Engineer: A phenylalanine on a helix marks this site, with a loop and a strand beside it. The target is a thioredoxin family protein from Thermodesulfobacteriota: MKIEVLGSGCKKCEELYENTKTALFELQKDIILEKISDVNYIAKMGVFMTPALVINGNVVSVGKSLSKDEIKTKILEYSKNE

The starting binder is a nanobody, numbered sequentially along its chain: QVQLVESGGGLVRPGGSLRLSCAASGSTSDIYAMGWYRQAPGKQRELVARIFELGSTNYADSVKGRFTISRDNAKNAVYLQMNSLKPEDTAVYYCNARAYVGGTVEYWGQGTQVTVSS

Computed backbone of the complex, before any changes:
């Protein structure tokens, strides 16, 4: 499983990243995290407002910082579909 | 940066035991998991055991019940107790650490040889 946090340099971007780190730390799973700031990559993903949370290539949130618990819920939903 | 130093490898007869140690130094606070991989000649490197910061463990099916991963109270070192060793356990064993620093970062030790032979 791979998690991508799209966007950096804004308050919501940093909040989403930190909340994602905390969620992943608490899940105790072998999950790869990437923090992506490349605007060309972000646009190619169809994302026009940062931050965004991407789980296994699926954009699951755009333009907001999710709480750690919301992020855990999203991750567990996508883990079941594997 | 994190440096990992393994020790405890060697030559042992089938059915014997070894205890591997890995000491982590440097910027260790962002480490969320440490573990052991192994690579035998002509094979791909495979996960042997992993321990997470909050205590969860994962084992390869081939070592379950024989190997136990643990760590010290300071979380600066991990240990692999290897019991009932078999010739197929022969490999170079690598310590691995994973951290979240702007994303997932991996650190690797130099490896320690474990040889199980008559």
């Amino acid at each position: 499983m791979k998690i991508e946090v799209l966007g950096s340099g804004c308050k919501k971007c940093e909040e989403l990243y930190e909340n994602t780190k905390t969620a992943l730390f608490e899940l105790q799973k072998d999950i790869i995290l990437e923090k992506i700031s490349d605007v060309n990559y972000i646009a190619k993903m169809g994302v026009f407002m940062t931050p965004a949370l991407v789980i296994n290539g699926n954009v699951v949130s755009v333009g907001k910082s999710l709480s750690k618990d919301e992020i855990k819920t999203k991750i567990l939903e996508y883990s079941k579909n594997e | 940066q994190v440096q990992l130093v393994e020790s405890g490898g060697g030559l042992v007869r089938p059915g014997g035991s070894l205890r591997l140690s890995c000491a982590a130094s440097g910027s260790t606070s962002d480490i969320y998991a440490m573990g052991w991989y192994r690579q035998a000649p002509g094979k791909q490197r495979e996960l042997v055991a992993r321990i997470f910061e909050l205590g969860s463990t994962n084992y390869a099916d081939s070592v379950k019940g024989r190997f136990t991963i643990s760590r010290d109270n300071a979380k600066n070192a991990v240990y692999l107790q290897m019991n009932s060793l078999k010739p197929e356990d022969t490999a170079v064993y690598y310590c691995n650490a994973r951290a979240y620093v702007g994303g997932t970062v991996e650190y690797w030790g130099q490896g320690t040889q474990v040889t199980v032979s008559s």

Analyst: Every effect here comes from a model's rating of a predicted interface, so structures and outcomes alike are computed, not measured.

Engineer: What does Y100K in the binder's CDR3 do?

Analyst: It is predicted to destabilize the complex severely. Tyr100 lies against target Lys21, Leu24 and Leu33 and hydrogen-bonds to the Ile31 backbone. The mutant has no reliable placement, perhaps because lysine cannot replace a broad ring on that largely nonpolar surface.

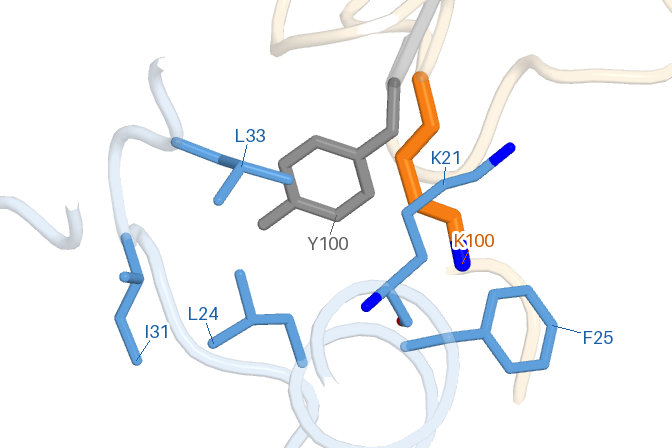
Y100K beside target Lys21, Leu24, Phe25, Ile31 and Leu33, with the old side chain gray, the new orange and the target blue. Dashes in these pictures mark polar contacts in a single prediction; the discussion ignores those that don't recur across predictions.

Engineer: And Y100D with R50H in CDR2?

Analyst: Predicted affinity falls steeply, and the docking becomes uncertain. The pair removes both the tyrosine ring and the arginine that forms a salt bridge with target Asp30, so either edit could be responsible.

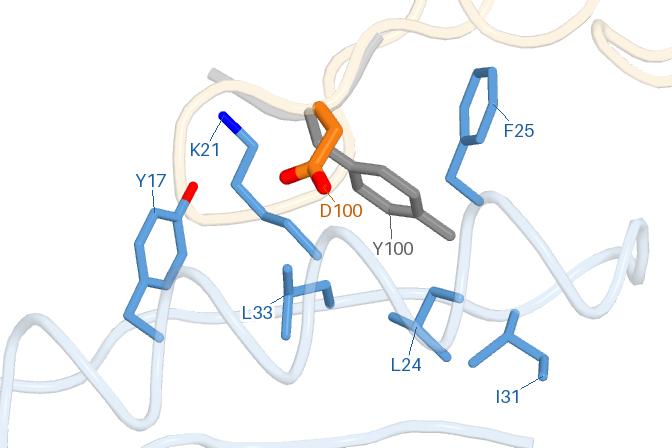
Y100D among target Lys21, Leu24, Ile31 and Leu33.

Engineer: How about S56F in CDR2 with T104I in CDR3?

Analyst: This mutant is expected to be a much weaker binder. Ser56 touches target Gln28 and hydrogen-bonds to it through its backbone, while Thr104 rests on target Ile32 and bonds to the Leu33 backbone. The new contacts cannot be trusted, nor the edits separated.

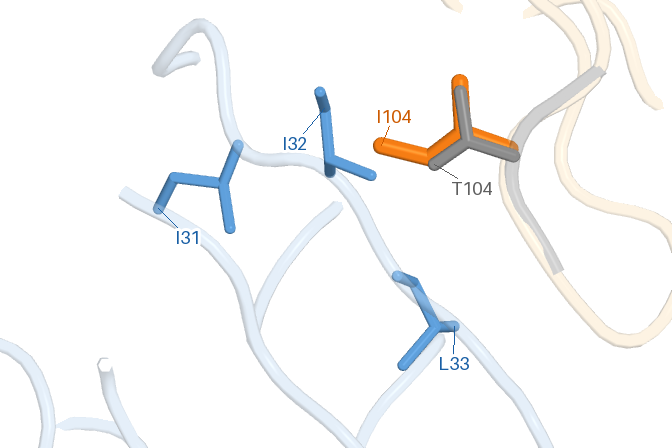
T104I alongside target Ile31, Ile32 and Leu33.

Engineer: What about D30L in the binder's CDR1?

Analyst: It is predicted to be highly deleterious. Binder Asp30 only grazes target Lys21, yet the mutant finds no dependable position. Lost charge attraction may contribute, but so slight a contact explains little.

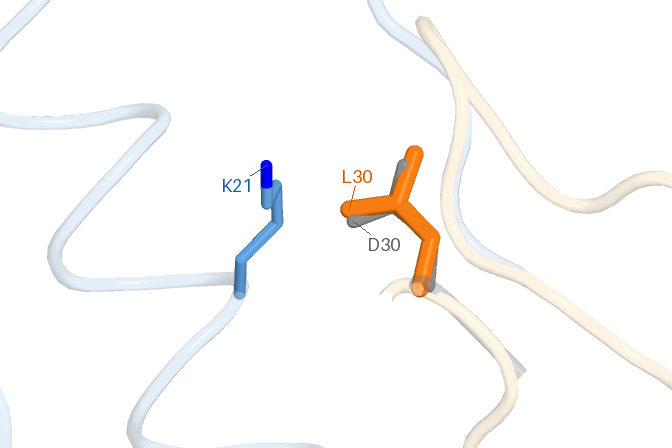
Binder edit D30L near target Lys21.

Engineer: And Y32N in the same loop?

Analyst: That is expected to reduce affinity greatly. Tyr32 leans on target Phe25, and a small polar amide probably cannot replace this aromatic contact, though the mutant's placement is unresolved.

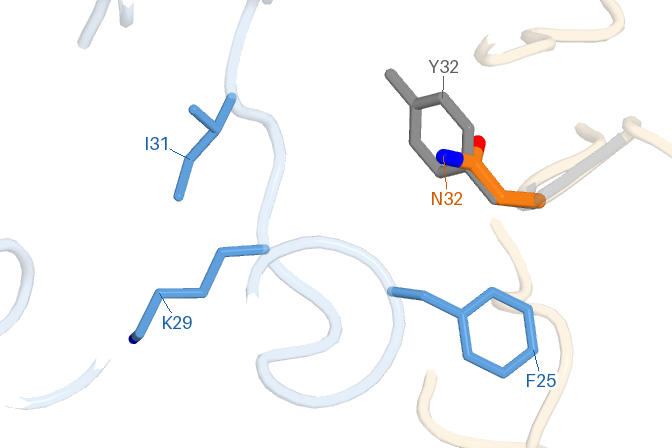
Y32N with target Phe25, Lys29 and Ile31.

Engineer: What follows from S56Y plus V101I in CDR3?

Analyst: Predicted affinity drops sharply. The original serine meets target Gln28 and the valine just brushes target Tyr17. Both edits add bulk, but without a credible complex the cause stays open.

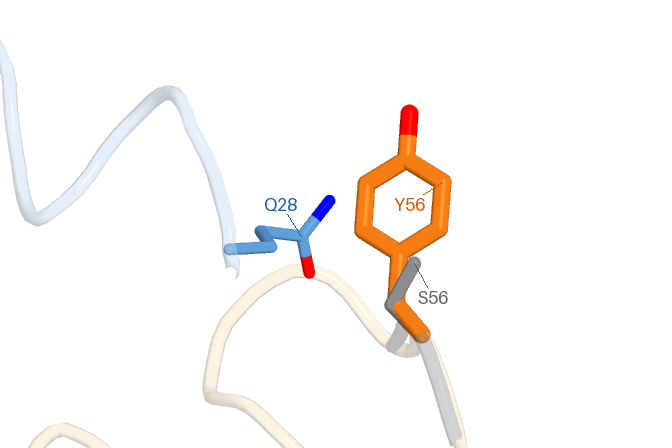
S56Y next to target Gln28.

Engineer: How does R50Y with S56P fare?

Analyst: The pair is predicted to be strongly deleterious, with no settled binding mode. Tyrosine cannot keep the salt bridge to target Asp30, and proline may disturb the backbone that bonds to target Gln28.

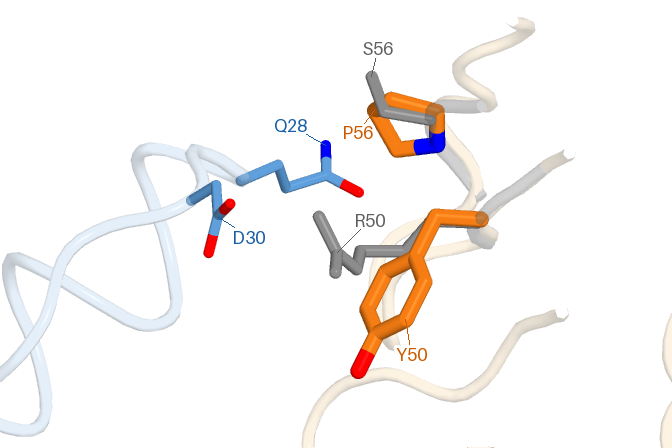
S56P and R50Y with target Gln28 and Asp30.

Engineer: And S56R with T104Y?

Analyst: A far weaker binder is expected. The edits alter the contacts with target Gln28 and the Ile32 and Leu33 strand at once, and no reliable arrangement emerges to show which matters.

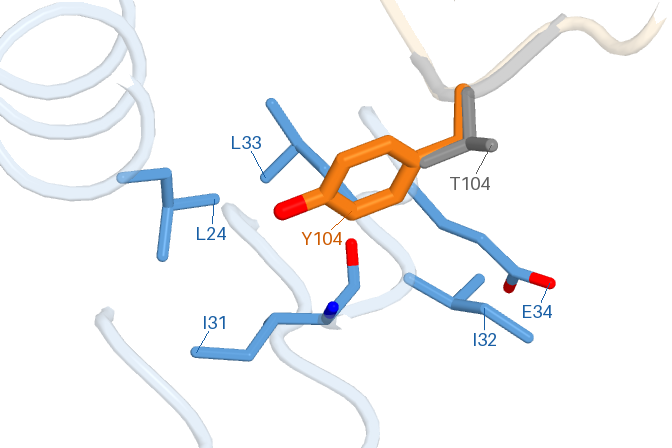
T104Y near target Leu24 and Ile31 through Glu34.

Engineer: What does S56K do alone?

Analyst: It is predicted to stabilize the complex, and this mutant becomes the incumbent. Lys56 keeps the backbone hydrogen bond and packing with target Gln28, although it brings a like charge near target Lys29. Those contacts do not explain the gain.

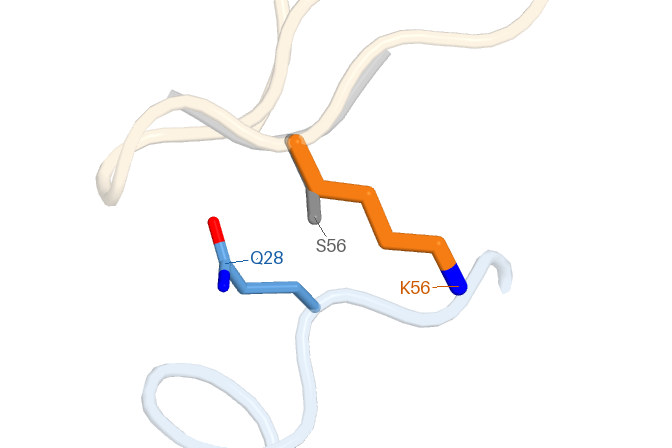
S56K beside target Gln28.

Engineer: What about adding G55D in CDR2?

Analyst: Predicted affinity falls, so the incumbent stays. Asp55 makes the same backbone bond to target Gln28 as glycine did. One possible cost is placing another negative charge near binder Glu53.

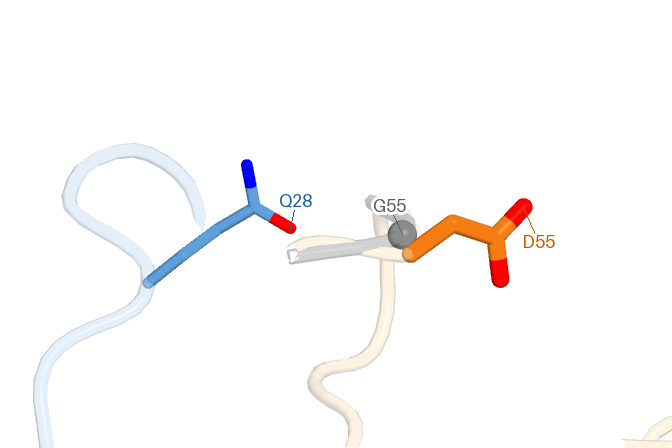
G55D beside target Gln28.

Engineer: And Y32K with E53W in CDR2?

Analyst: Together they are predicted to destabilize the complex greatly, leaving its geometry uncertain. Tyr32 and Glu53 both sit against target Phe25, so disrupted packing around that ring is plausible, from either edit.

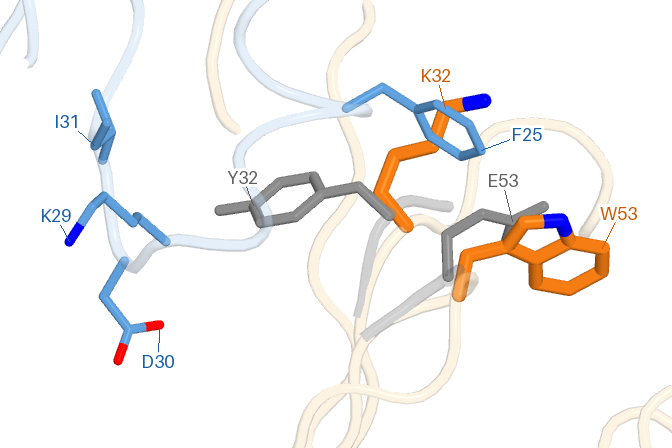
Y32K and E53W around target Phe25, with Lys29, Asp30 and Ile31.

Engineer: How does R50K compare with the incumbent?

Analyst: It is predicted to be neutral and is not kept. Lysine loses arginine's packing against target Asp30 but retains the salt bridge, suggesting that the charge is what counts.

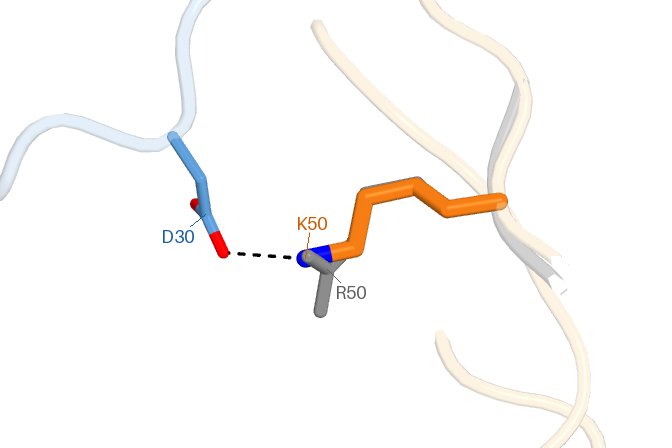
R50K facing target Asp30.

Engineer: What happens with E53R and G55D together?

Analyst: Predicted affinity rises, and both edits join Lys56 in the incumbent. Arg53 lies against target Phe25 as glutamate did, and Asp55 keeps the backbone bond to target Gln28. Since G55D alone is unfavorable, the gain points to Arg53, at least beside Asp55. It may turn repulsion within the loop into attraction.

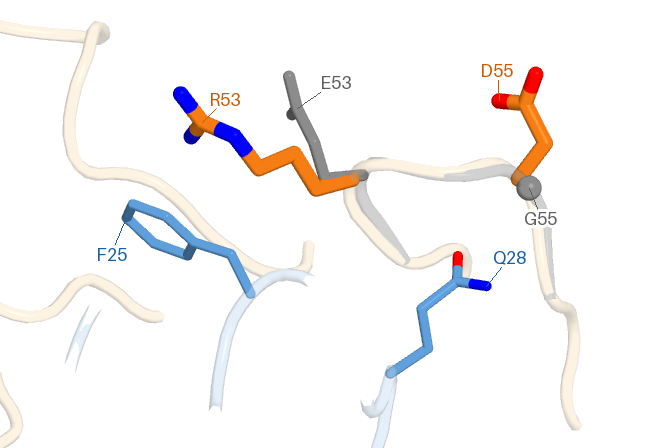
E53R and G55D with target Phe25 and Gln28.

Engineer: And R98M in CDR3?

Analyst: That edit is expected to reduce affinity drastically. Arg98 presses against target Asp30 and forms a salt bridge with it. Methionine is long but uncharged and gives no trustworthy complex, so the charge probably matters.

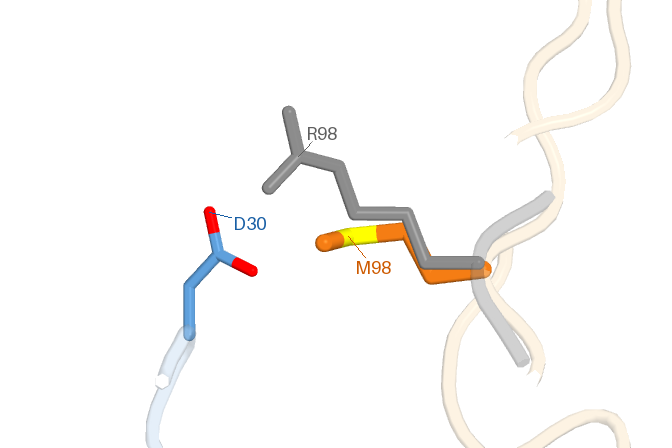
R98M facing target Asp30.

Engineer: What does T104I do by itself?

Analyst: It is predicted to be severely deleterious. Thr104 contacts target Ile32 and bonds to the Leu33 backbone through both its backbone and its hydroxyl. Isoleucine is similarly branched but larger and lacks the hydroxyl, which may be why the docking becomes unreliable.

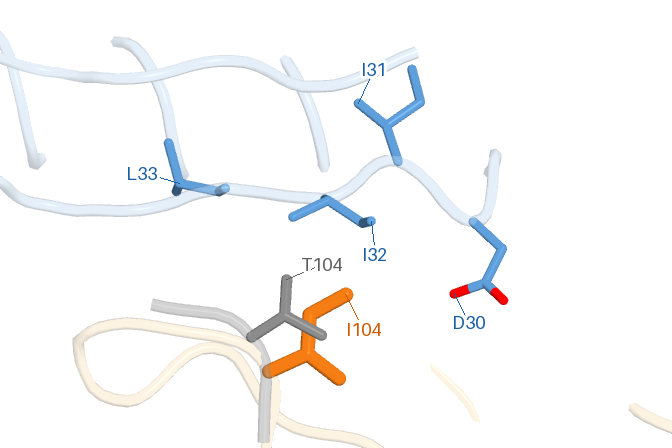
T104I along target Asp30 through Leu33.

Engineer: How about G102D in CDR3?

Analyst: The mutant is expected to be a weaker binder. Position 102 trades its backbone bond to target Tyr17 for a salt bridge with target Lys35, while binder Val101 and Gly103 gain backbone bonds to Tyr17. The loop may pay more to rearrange than these contacts return.

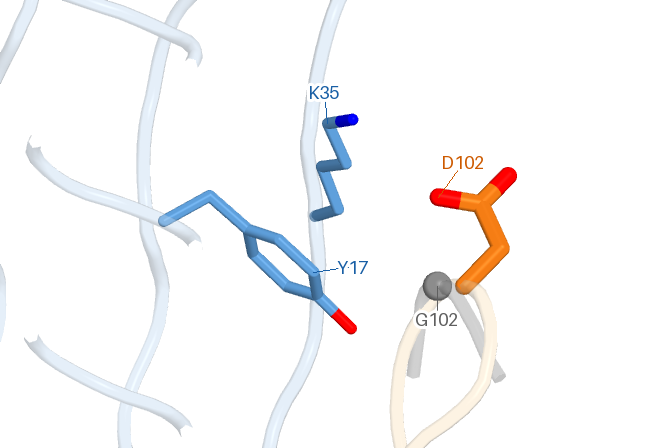
G102D with target Tyr17 and Lys35.

Engineer: And G102Y with G103P?

Analyst: Predicted affinity plunges, with no clear placement. Gly102 bonds to target Tyr17, and Gly103 skims target Leu33, Glu34 and Lys35. A bulky ring and a rigid proline may together prevent the shape that glycines allow.

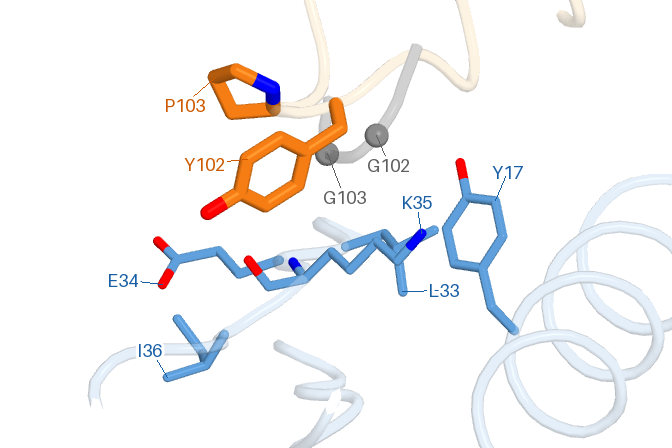
G102Y and G103P near target Tyr17 and Leu33 through Ile36.

Engineer: What about R53E with Y100L?

Analyst: They are predicted to destabilize the complex heavily. Leu100 still reaches target Lys21 and Leu33 but loses Leu24, Phe25 and the Ile31 hydrogen bond. Binder Tyr32 shifts its hydrogen bond from target Asp30 to the Ile31 backbone, and binder Arg98 shifts its packing from Asp30 to Ile32. Glu53 still touches Phe25, but restores the acidic pairing with binder Asp55, so both edits may contribute.

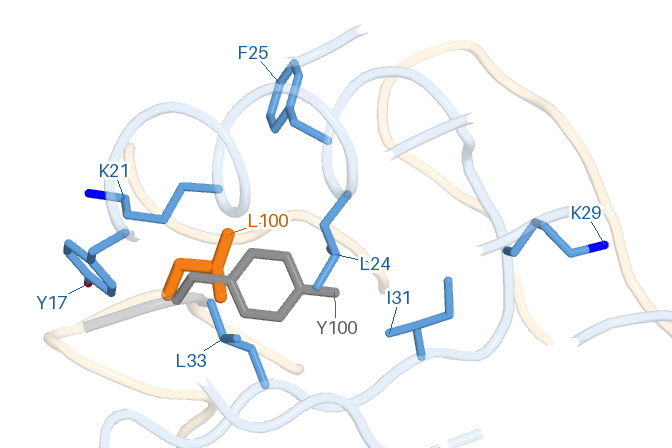
Y100L among target Lys21, Leu24, Phe25, Ile31 and Leu33.

Engineer: And R50K on the present incumbent?

Analyst: Here it is expected to enhance affinity, and it is kept. Lys50 again holds the salt bridge to target Asp30 without arginine's packing. The background now includes Arg53 and Asp55, but the contacts do not reveal why the outcome differs.

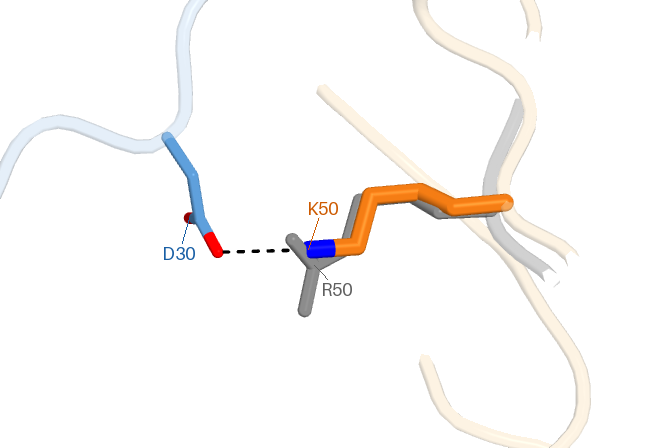
R50K beside target Asp30.

Engineer: Which design is best overall?

Analyst: The one carrying R50K, E53R, G55D and S56K: QVQLVESGGGLVRPGGSLRLSCAASGSTSDIYAMGWYRQAPGKQRELVAKIFRLDKTNYADSVKGRFTISRDNAKNAVYLQMNSLKPEDTAVYYCNARAYVGGTVEYWGQGTQVTVSS

It is expected to be a much stronger binder than the start, though confidence in its modelled interface is moderate.

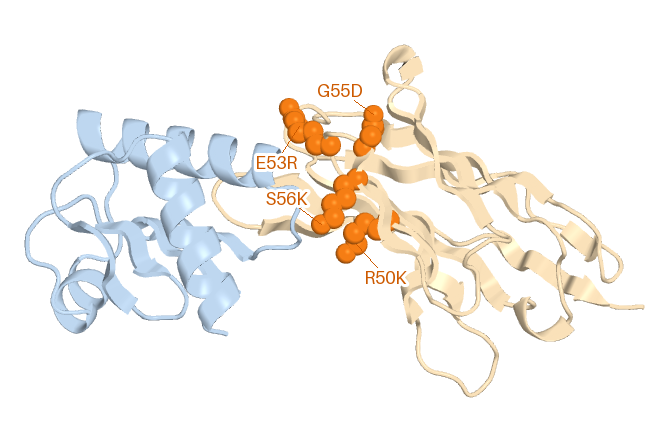
The whole final complex, with the target pale blue, the binder pale orange and the side chains changed from the start as orange spheres.

Engineer: What does this target want from a binder?

Analyst: The predictions favor tyrosines at binder positions 32 and 100, covering target Phe25 and the nonpolar surface beside it while also making hydrogen bonds. They favor positive side chains at 50 and 98 facing target Asp30, threonine at 104 along the Leu33 backbone, and a CDR2 backbone that holds target Gln28. In that loop the preferred combination is Lys50, Arg53, Asp55 and Lys56, with no sign that Asp55 helps alone.

They also favor keeping binder Asp30 and the glycines at 102 and 103. They argue against removing either tyrosine ring, the threonine hydroxyl or the charges facing target Asp30, and against acidic residues at both 53 and 55.